Antibody recognition of a bacterial aromatic ring hydroxylase

An isoleucine ends the chain of this bacterial aromatic ring hydroxylase, capping a glycine-tyrosine-proline tail that follows a short helix. The tail, the helix and nearby loops form the site addressed by an antibody Fv. All structures and binding outcomes here are computed, not measured.

Target: MIHESTVLDALMDVIDPELGINIVDLGLIYGIEIDEEGDDRGISIQFTLTYPGCPVGDLIQSEIVRVVTEATGLPVGATIIWNPPWNMERMSEAARLELGYPI

Starting Fv: VH: QVQLQQSGPEDVKPGASVKISCKASGYSITSGLILWNWVKQSPGKGLEWLAHINIDGNTHYNPSLKSRATLTVDKSSSTVYLELRSLTSEDSSVYYCARNDPIRGFGGLDYWGQGTTVTVSS VL: DIVMTQTPSSLPVSLGDQASISCRSSQSLQIKPGINRLEWYLQKPGQSPKLLIYKASNRDSGVPDRFSGSGSGTDFTLKISRVEAEDLGIYYCFQTFHLPLTFGAGTKLELK

Predicted starting complex, target first:
């Protein structure tokens, strides 16, 4: 049985190369769907980018698939979602501090 | 290249309000990561941070403004505004806008406007 | 509020001298080892301020390597190894860790 926390821990290894922060702390993960049963067995990840046209989007998508597949052994799909738009309030406090936002 | 162009000088009386603009060009102000800052400099004195805003309306104000200031952003014109109300002679200063963009360079006010002089005189 | 104390307030130099400017914060600016939310700016006469150093020790793009920043926690230093005429002006330190953000009072680098 695969828990959502296992997927999140794997996703913490995916670093946005422009910002140097993992994508979980950046608040880029919008959804995780785990299906361990039947013919629809797999994991669906919904994620976003900090802005449309971000040049590293394809790299982030492929890294999501890689790390979650390695952690779970299941087929993984990752889908970019633009609505709602990403907002800096989705970042963890630690990520905001590292990027230079005050507290 | 990113350029910040501010509105021209203001000559006003005590008690009036002023609204200063800062237009960004060479960059579309569509990212909520970027903070747009306002900094005050009184004649012959140092710098004072006033406030910042992002495109989503996240704002913080220096308490020294005593709730007399409002920041707004107009996405369609890539313009940030600082409104100052109930002006006194102590508000006579140069006001700068400045950009913080963490995406490339990780911090710092990397681009500044040319400054807007506000003179409050009776 | 974090108080930023700069010393000296005025620093007379000859061209070619080494210059050293101190900035002390009333609270630590260190968010983790090696990362301090402290910046240095230069304002030349009649110009807007210009970013020199961010995160205490990183030079902004285009800043000559004669400028170096150091320090951690509450004590920070900006050094200029060989002062040139274009380095004259007022230097400010600036903390970006706690709201409200605060500048030091400035150090005027000027010719003797």
């Amino acid at each position: 049985m695969i828990h959502e926390s296992t997927v999140l821990d794997a996703l913490m290894d995916v670093i946005d190369p422009e910002l140097g922060i993992n994508i979980v702390d950046l608040g880029l993960i919008y959804g995780i769907e785990i299906d361990e049963e039947g013919d629809d067995r797999g994991i669906s990840i919904q994620f976003t980018l900090t802005y449309p046209g971000c040049p590293v989007g394809d790299l982030i998508q492929s890294e999501i698939v890689r790390v979650v597949t390695e952690a779970t052994g299941l087929p993984v799909g990752a889908t970019i979602i633009w609505n709602p738009p990403w907002n800096m309030e989705r970042m963890s406090e630690a990520a905001r501090l590292e990027l230079g936002y005050p507290i | 290249q990113v350029q910040l162009q501010q509105s021209g000088p203001e000559d006003v009386k005590p008690g009036a309000s002023v609204k200063i603009s800062c237009k960004a060009s060479g960059y579309s102000i569509t990212s909520g990561l970027i903070l747009w800052n306002w900094v005050k400099q009184s004649p012959g004195k140092g710098l004072e941070w006033l406030a910042h805003i992002n495109i989503d309306g996240n704002t913080h104000y220096n308490p020294s403004l005593k709730s007399r200031a409002t920041l707004t952003v107009d996405k369609s014109s890539s313009t940030v505004y600082l409104e100052l109300r109930s002006l006194t002679s102590e508000d006579s200063s140069v006001y700068y806008c400045a950009r913080n963009d963490p995406i490339r360079g990780f911090g710092g006010l990397d681009y500044w406007g040319q400054g807007t002089t506000v003179t409050v005189s009776s | 509020d974090i108080v930023m104390t700069q010393t000296p307030s005025s620093l007379p130099v000859s061209l070619g001298d080494q210059a050293s400017i101190s900035c002390r914060s009333s609270q630590s600016l260190q968010i983790k080892p090696g990362i301090n939310r402290l910046e240095w700016y230069l304002q030349k006469p009649g110009q807007s301020p210009k970013l020199l150093i961010y995160k205490a020790s990183n030079r902004d793009s285009g800043v000559p390597d004669r400028f170096s920043g150091s320090g951690s926690g509450t004590d920070f230093t900006l050094k200029i190894s060989r002062v040139e005429a274009e380095d004259l002006g007022i230097y400010y330190c600036f903390q970006t860790f706690h709201l409200p953000l605060t500048f030091g009072a400035g150090t005027k680098l000027e010719l003797k």

Numbering is sequential along each chain. Antibody residues are marked heavy or light, and unmarked residues belong to the target. Each variant is compared with the parent sequence, the best design up to that point.

1. Light L99V shortens a CDR-L3 leucine that rests on target P102 and I103. With this substitution, predicted binding tracks the parent sequence closely, and leucine stays. Valine keeps P102 and trades packing on I103 for a backbone hydrogen bond, perhaps an even exchange.

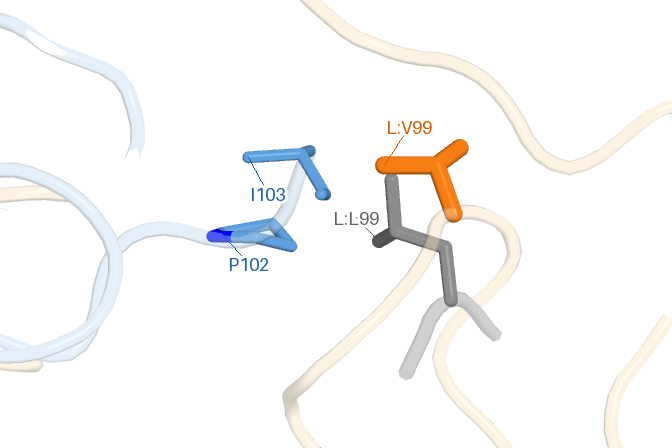
Light L99V beside target P102 and I103, with the old side chain gray, the new one orange and target residues blue. The close-ups each come from a single predicted structure, whose polar contacts are dashed; the text goes by what most predictions agree on, which may be fewer bonds.

2. Light F97I replaces a CDR-L3 ring that lies against target L97 and I103, at a position whose backbone hydrogen-bonds to that of I103. In predicted binding it is neither gain nor loss, and is not kept. Isoleucine preserves the bond and the L97 contact, suggesting that an aromatic ring is not essential.

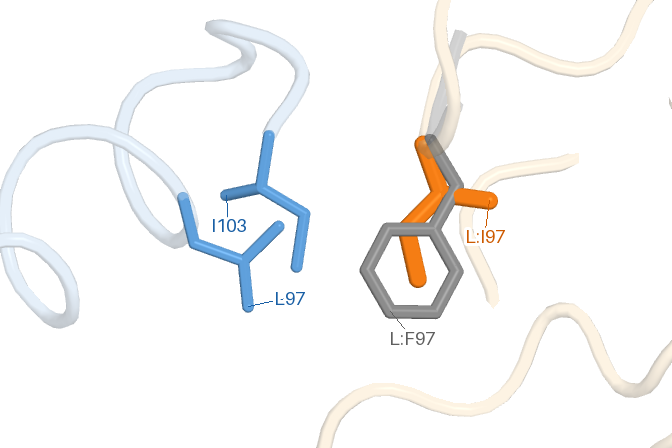
Light F97I with target L97 and I103.

3. Heavy L33K alters a CDR-H1 leucine that contacts target L19, T50 and W86 and hydrogen-bonds through backbone to Y101. The prediction counts it a severe loss. No reliable pose emerges, plausibly because this largely nonpolar patch cannot compensate a buried charge.

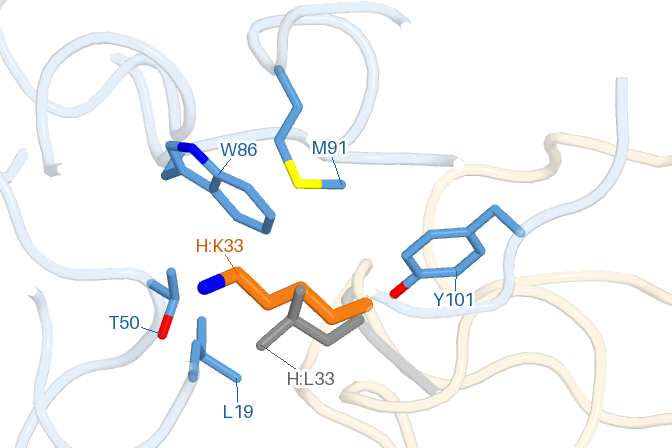
Heavy L33K, overlaid on the parent's pose, near target L19, T50, W86 and Y101.

4. Heavy L33M + light I31F + light K32R + light T96E changes that same leucine, a contact with target L97, a salt bridge to E98 and a residue grazing the tail. With these included, the Fv is expected to underperform the parent sequence. Its placement is uncertain, and no single substitution can be blamed.

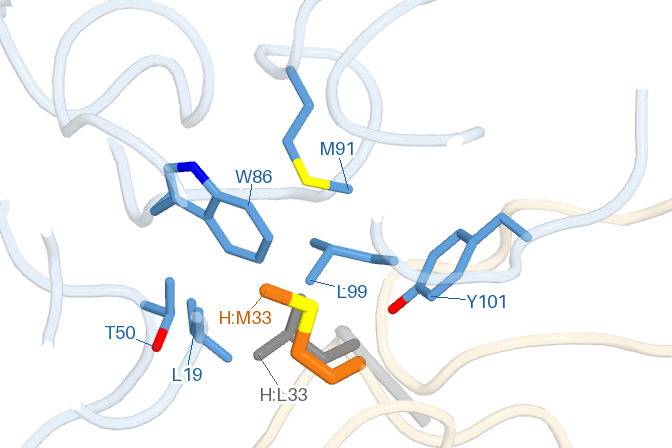
Heavy L33M near target L19, T50, W86 and Y101.

5. Heavy F106L removes a CDR-H3 ring that leans on target L99. Modelled binding neither advances nor retreats, so phenylalanine remains. Leucine makes no lasting contact, while heavy S31 picks up target Y51. The ring's contribution is probably small or replaceable.

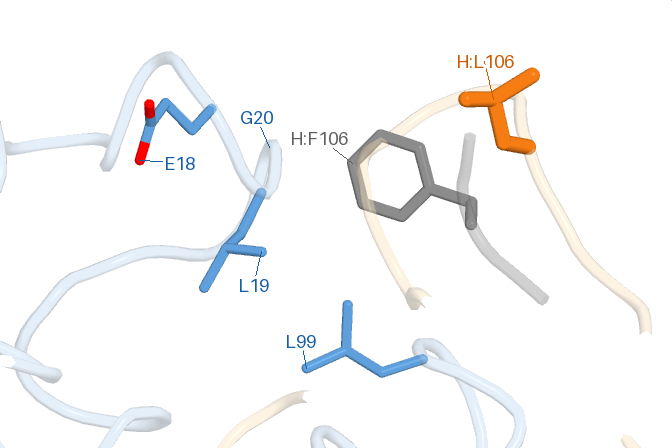
Heavy F106L near target L19 and L99.

6. Heavy L33R + heavy I34S + heavy R104W + light K55H changes the leucine on the L19 patch and three residues with little or no target contact. The set rates as a predicted loss and yields no dependable pose. A charge at heavy 33 is again suspect, though it is not isolated here.

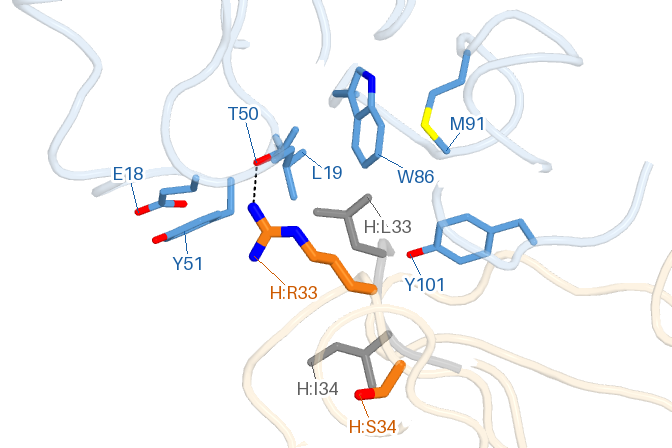
Heavy L33R + heavy I34S near target L19, T50, W86 and Y101.

7. Heavy P102V + light I31N + light H98K + light L99V replaces residues that lie, respectively, on target L99 and Y101, on L97, on I103, and on P102 and I103. So equipped, the Fv is predicted to outbind the parent sequence, and takes its place. Heavy V102 covers M88 and L99. Light N31 keeps L97 and hydrogen-bonds to the A94 backbone, light V99 holds P102, and light K98 only brushes the tail. Heavy N100 gains a bond to the G100 backbone, while heavy L33 loses its bond to Y101. Better pairing with the target backbone may help, but the credit belongs to the set.

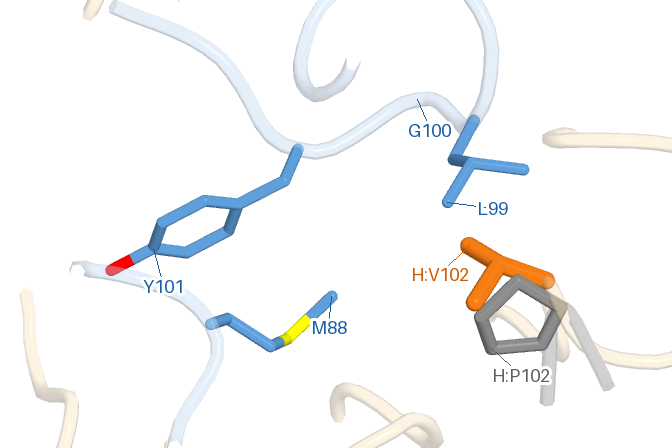
Heavy P102V with target M88, L99, G100 and Y101.

8. Light F97A cuts the ring on target L97 and I103 back to a methyl group. In terms of predicted binding, this is a long step backward. The model finds no secure pose, and alanine is probably too small to cover either side chain.

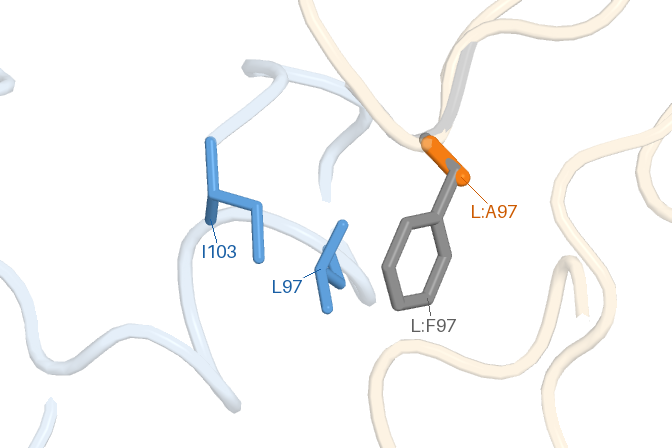
Light F97A, overlaid on the parent's pose, with target L97 and I103.

9. Light F97G removes the same side chain entirely. The computed verdict is a large loss, again without a settled pose. Glycine could still form the backbone bond, so the tolerance of isoleucine seen earlier points to a need for nonpolar bulk.

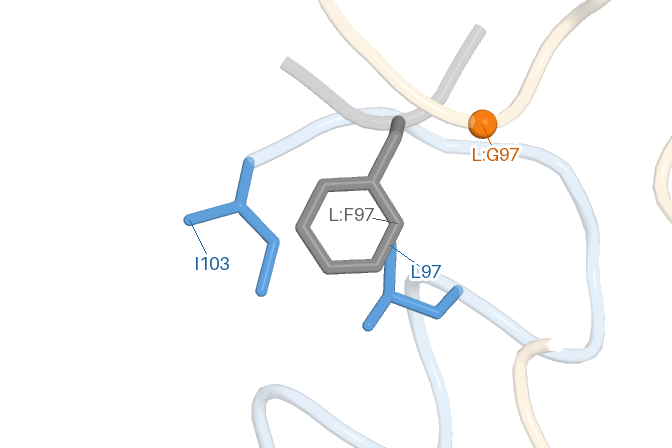
Light F97G with target L97 and I103.

10. Heavy D56L + heavy N100S + light I35D + light F97L alters a contact with target N87, the bond to G100, a residue skimming L97 and E98, and the ring on L97 and I103. Carrying these, the Fv is expected to fall far short of the parent sequence. No credible pose results. Aspartate near the acidic E98 and a shortened partner for G100 are both possible causes.

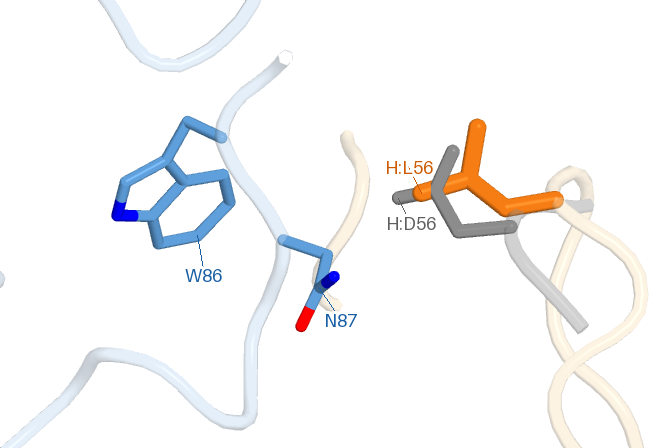
Heavy D56L, overlaid on the parent's pose, beside target W86 and N87.

11. Heavy L33H revisits the leucine, which now touches target L19, W86 and M88. Predicted binding is about level, and the parent sequence stands. Histidine only grazes W86 and M88, but heavy N54 and heavy D56 gain hydrogen bonds to N87, which may compensate. Unlike lysine, histidine can readily remain uncharged.

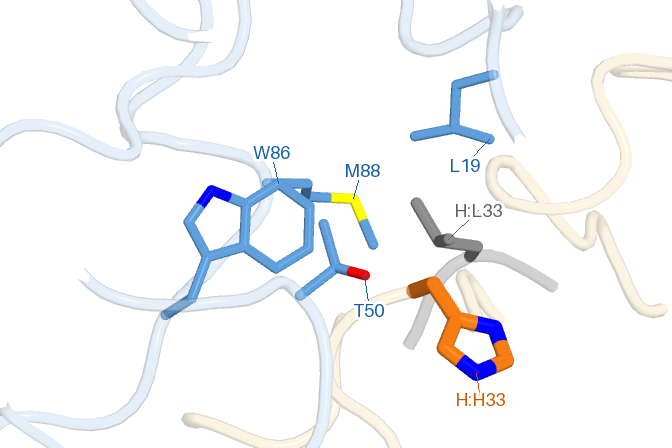
Heavy L33H among target L19, T50, W86 and M88.

12. Heavy L33Y puts a larger ring in place of that leucine on L19, W86 and M88. It rates as neutral in the prediction and is not adopted. Tyrosine meets T50 and W86 and hydrogen-bonds to T50, while contacts elsewhere with N87, Y101 and P102 lapse. The patch appears to accept uncharged side chains of varied shape.

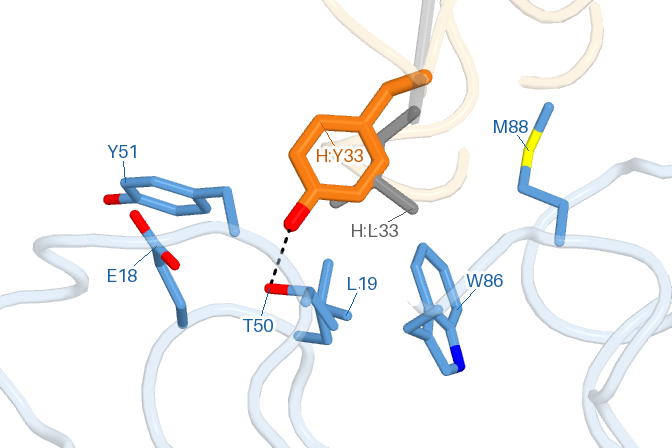
Heavy L33Y among target L19, T50, W86 and M88.

13. Heavy I103G deletes a CDR-H3 side chain that scarcely reaches target E18 and L19. With glycine here, the Fv is predicted to outbind the parent sequence, and the substitution is carried forward. The contacts are unchanged and do not explain the gain. Glycine may let the loop adopt a less strained conformation.

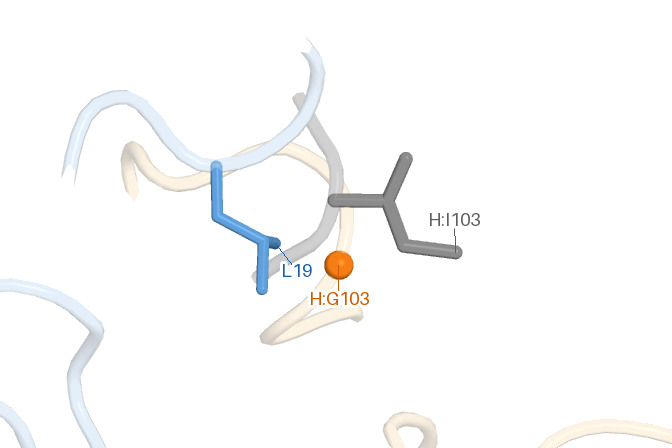
Heavy I103G beside target L19.

14. Light N31Q lengthens the CDR-L1 amide that binds the target A94 backbone and rests on L97. For predicted binding, it is a major setback, with no trustworthy pose. Since the starting isoleucine docked without that bond, the trouble may be fitting a longer side chain against the helix.

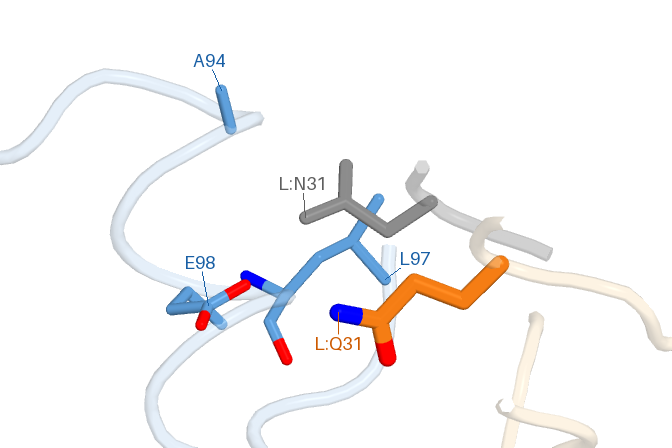
Light N31Q with target A94, L97 and E98.

15. Heavy L35F + heavy V102A + heavy G103D + heavy G105Q changes the contacts with target Y101 and L99, along with glycines lying near E18, L19 and L99. The prediction marks a large loss and leaves the pose unresolved. Crowding at Y101, thinner cover on L99 or a stiffer loop could each contribute.

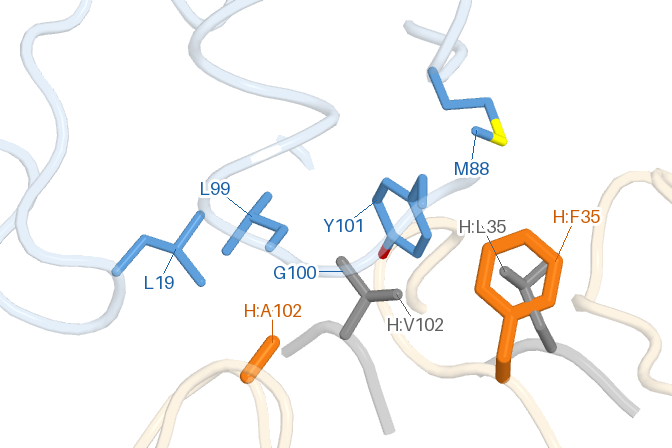
Heavy L35F + heavy V102A near target M88, L99 and Y101.

16. Heavy D56L + light N31V + light K32Y + light L101E replaces a residue now just brushing target W86 and N87, the partner of A94 and L97, the salt bridge to E98 and a contact with P102. With these in place, expected binding drops far below the parent sequence. Heavy L56 meets N87 and light V31 keeps L97, but the A94 bond and the salt bridge vanish, and light E101 sets a charge against the nonpolar P102. These changes likely matter, though their shares are unknown.

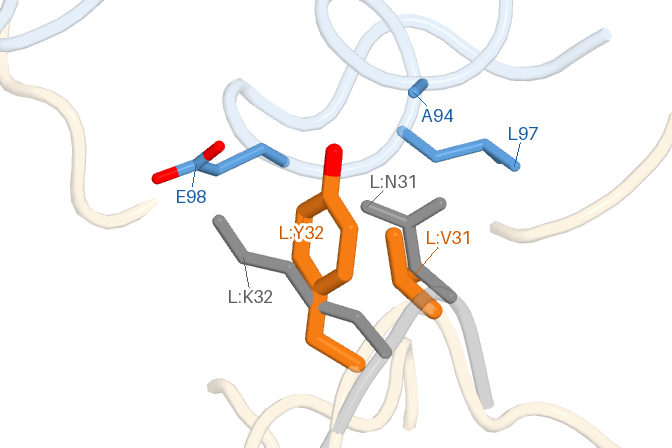
Light N31V + light K32Y with target A94, L97 and E98.

The best design is variant 13, which carries heavy P102V + heavy I103G + light I31N + light H98K + light L99V. It is predicted to bind far better than the starting Fv, with moderate confidence in the modelled interface.

Final Fv: VH: QVQLQQSGPEDVKPGASVKISCKASGYSITSGLILWNWVKQSPGKGLEWLAHINIDGNTHYNPSLKSRATLTVDKSSSTVYLELRSLTSEDSSVYYCARNDVGRGFGGLDYWGQGTTVTVSS VL: DIVMTQTPSSLPVSLGDQASISCRSSQSLQNKPGINRLEWYLQKPGQSPKLLIYKASNRDSGVPDRFSGSGSGTDFTLKISRVEAEDLGIYYCFQTFKVPLTFGAGTKLELK

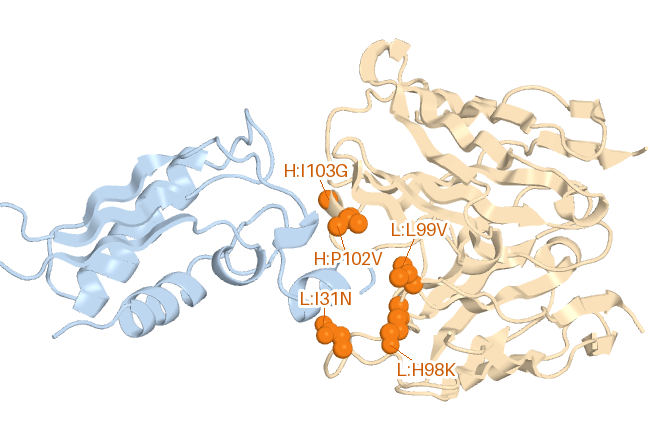
The final complex, with the target pale blue, the Fv pale orange and side chains that differ from the start as orange spheres.

The predictions favor a binder that covers the target's tail and helix with nonpolar side chains while pairing with their backbone. Light 97 needs bulk against L97 and I103, supplied by phenylalanine or, in the starting background, isoleucine. Light V99, light L101 and heavy H52 surround P102, heavy L35 and heavy H60 meet Y101, and heavy V102 covers L99. Heavy 33 suits leucine, histidine or tyrosine beside W86, and heavy 103 favors glycine over isoleucine.

The favored polar contacts, mostly not tested singly, join light N31 to the A94 backbone, light K32 to the E98 side chain and heavy N100 to the G100 backbone. The predictions argue most clearly against lysine at heavy 33, alanine or glycine at light 97, and glutamine at light 31.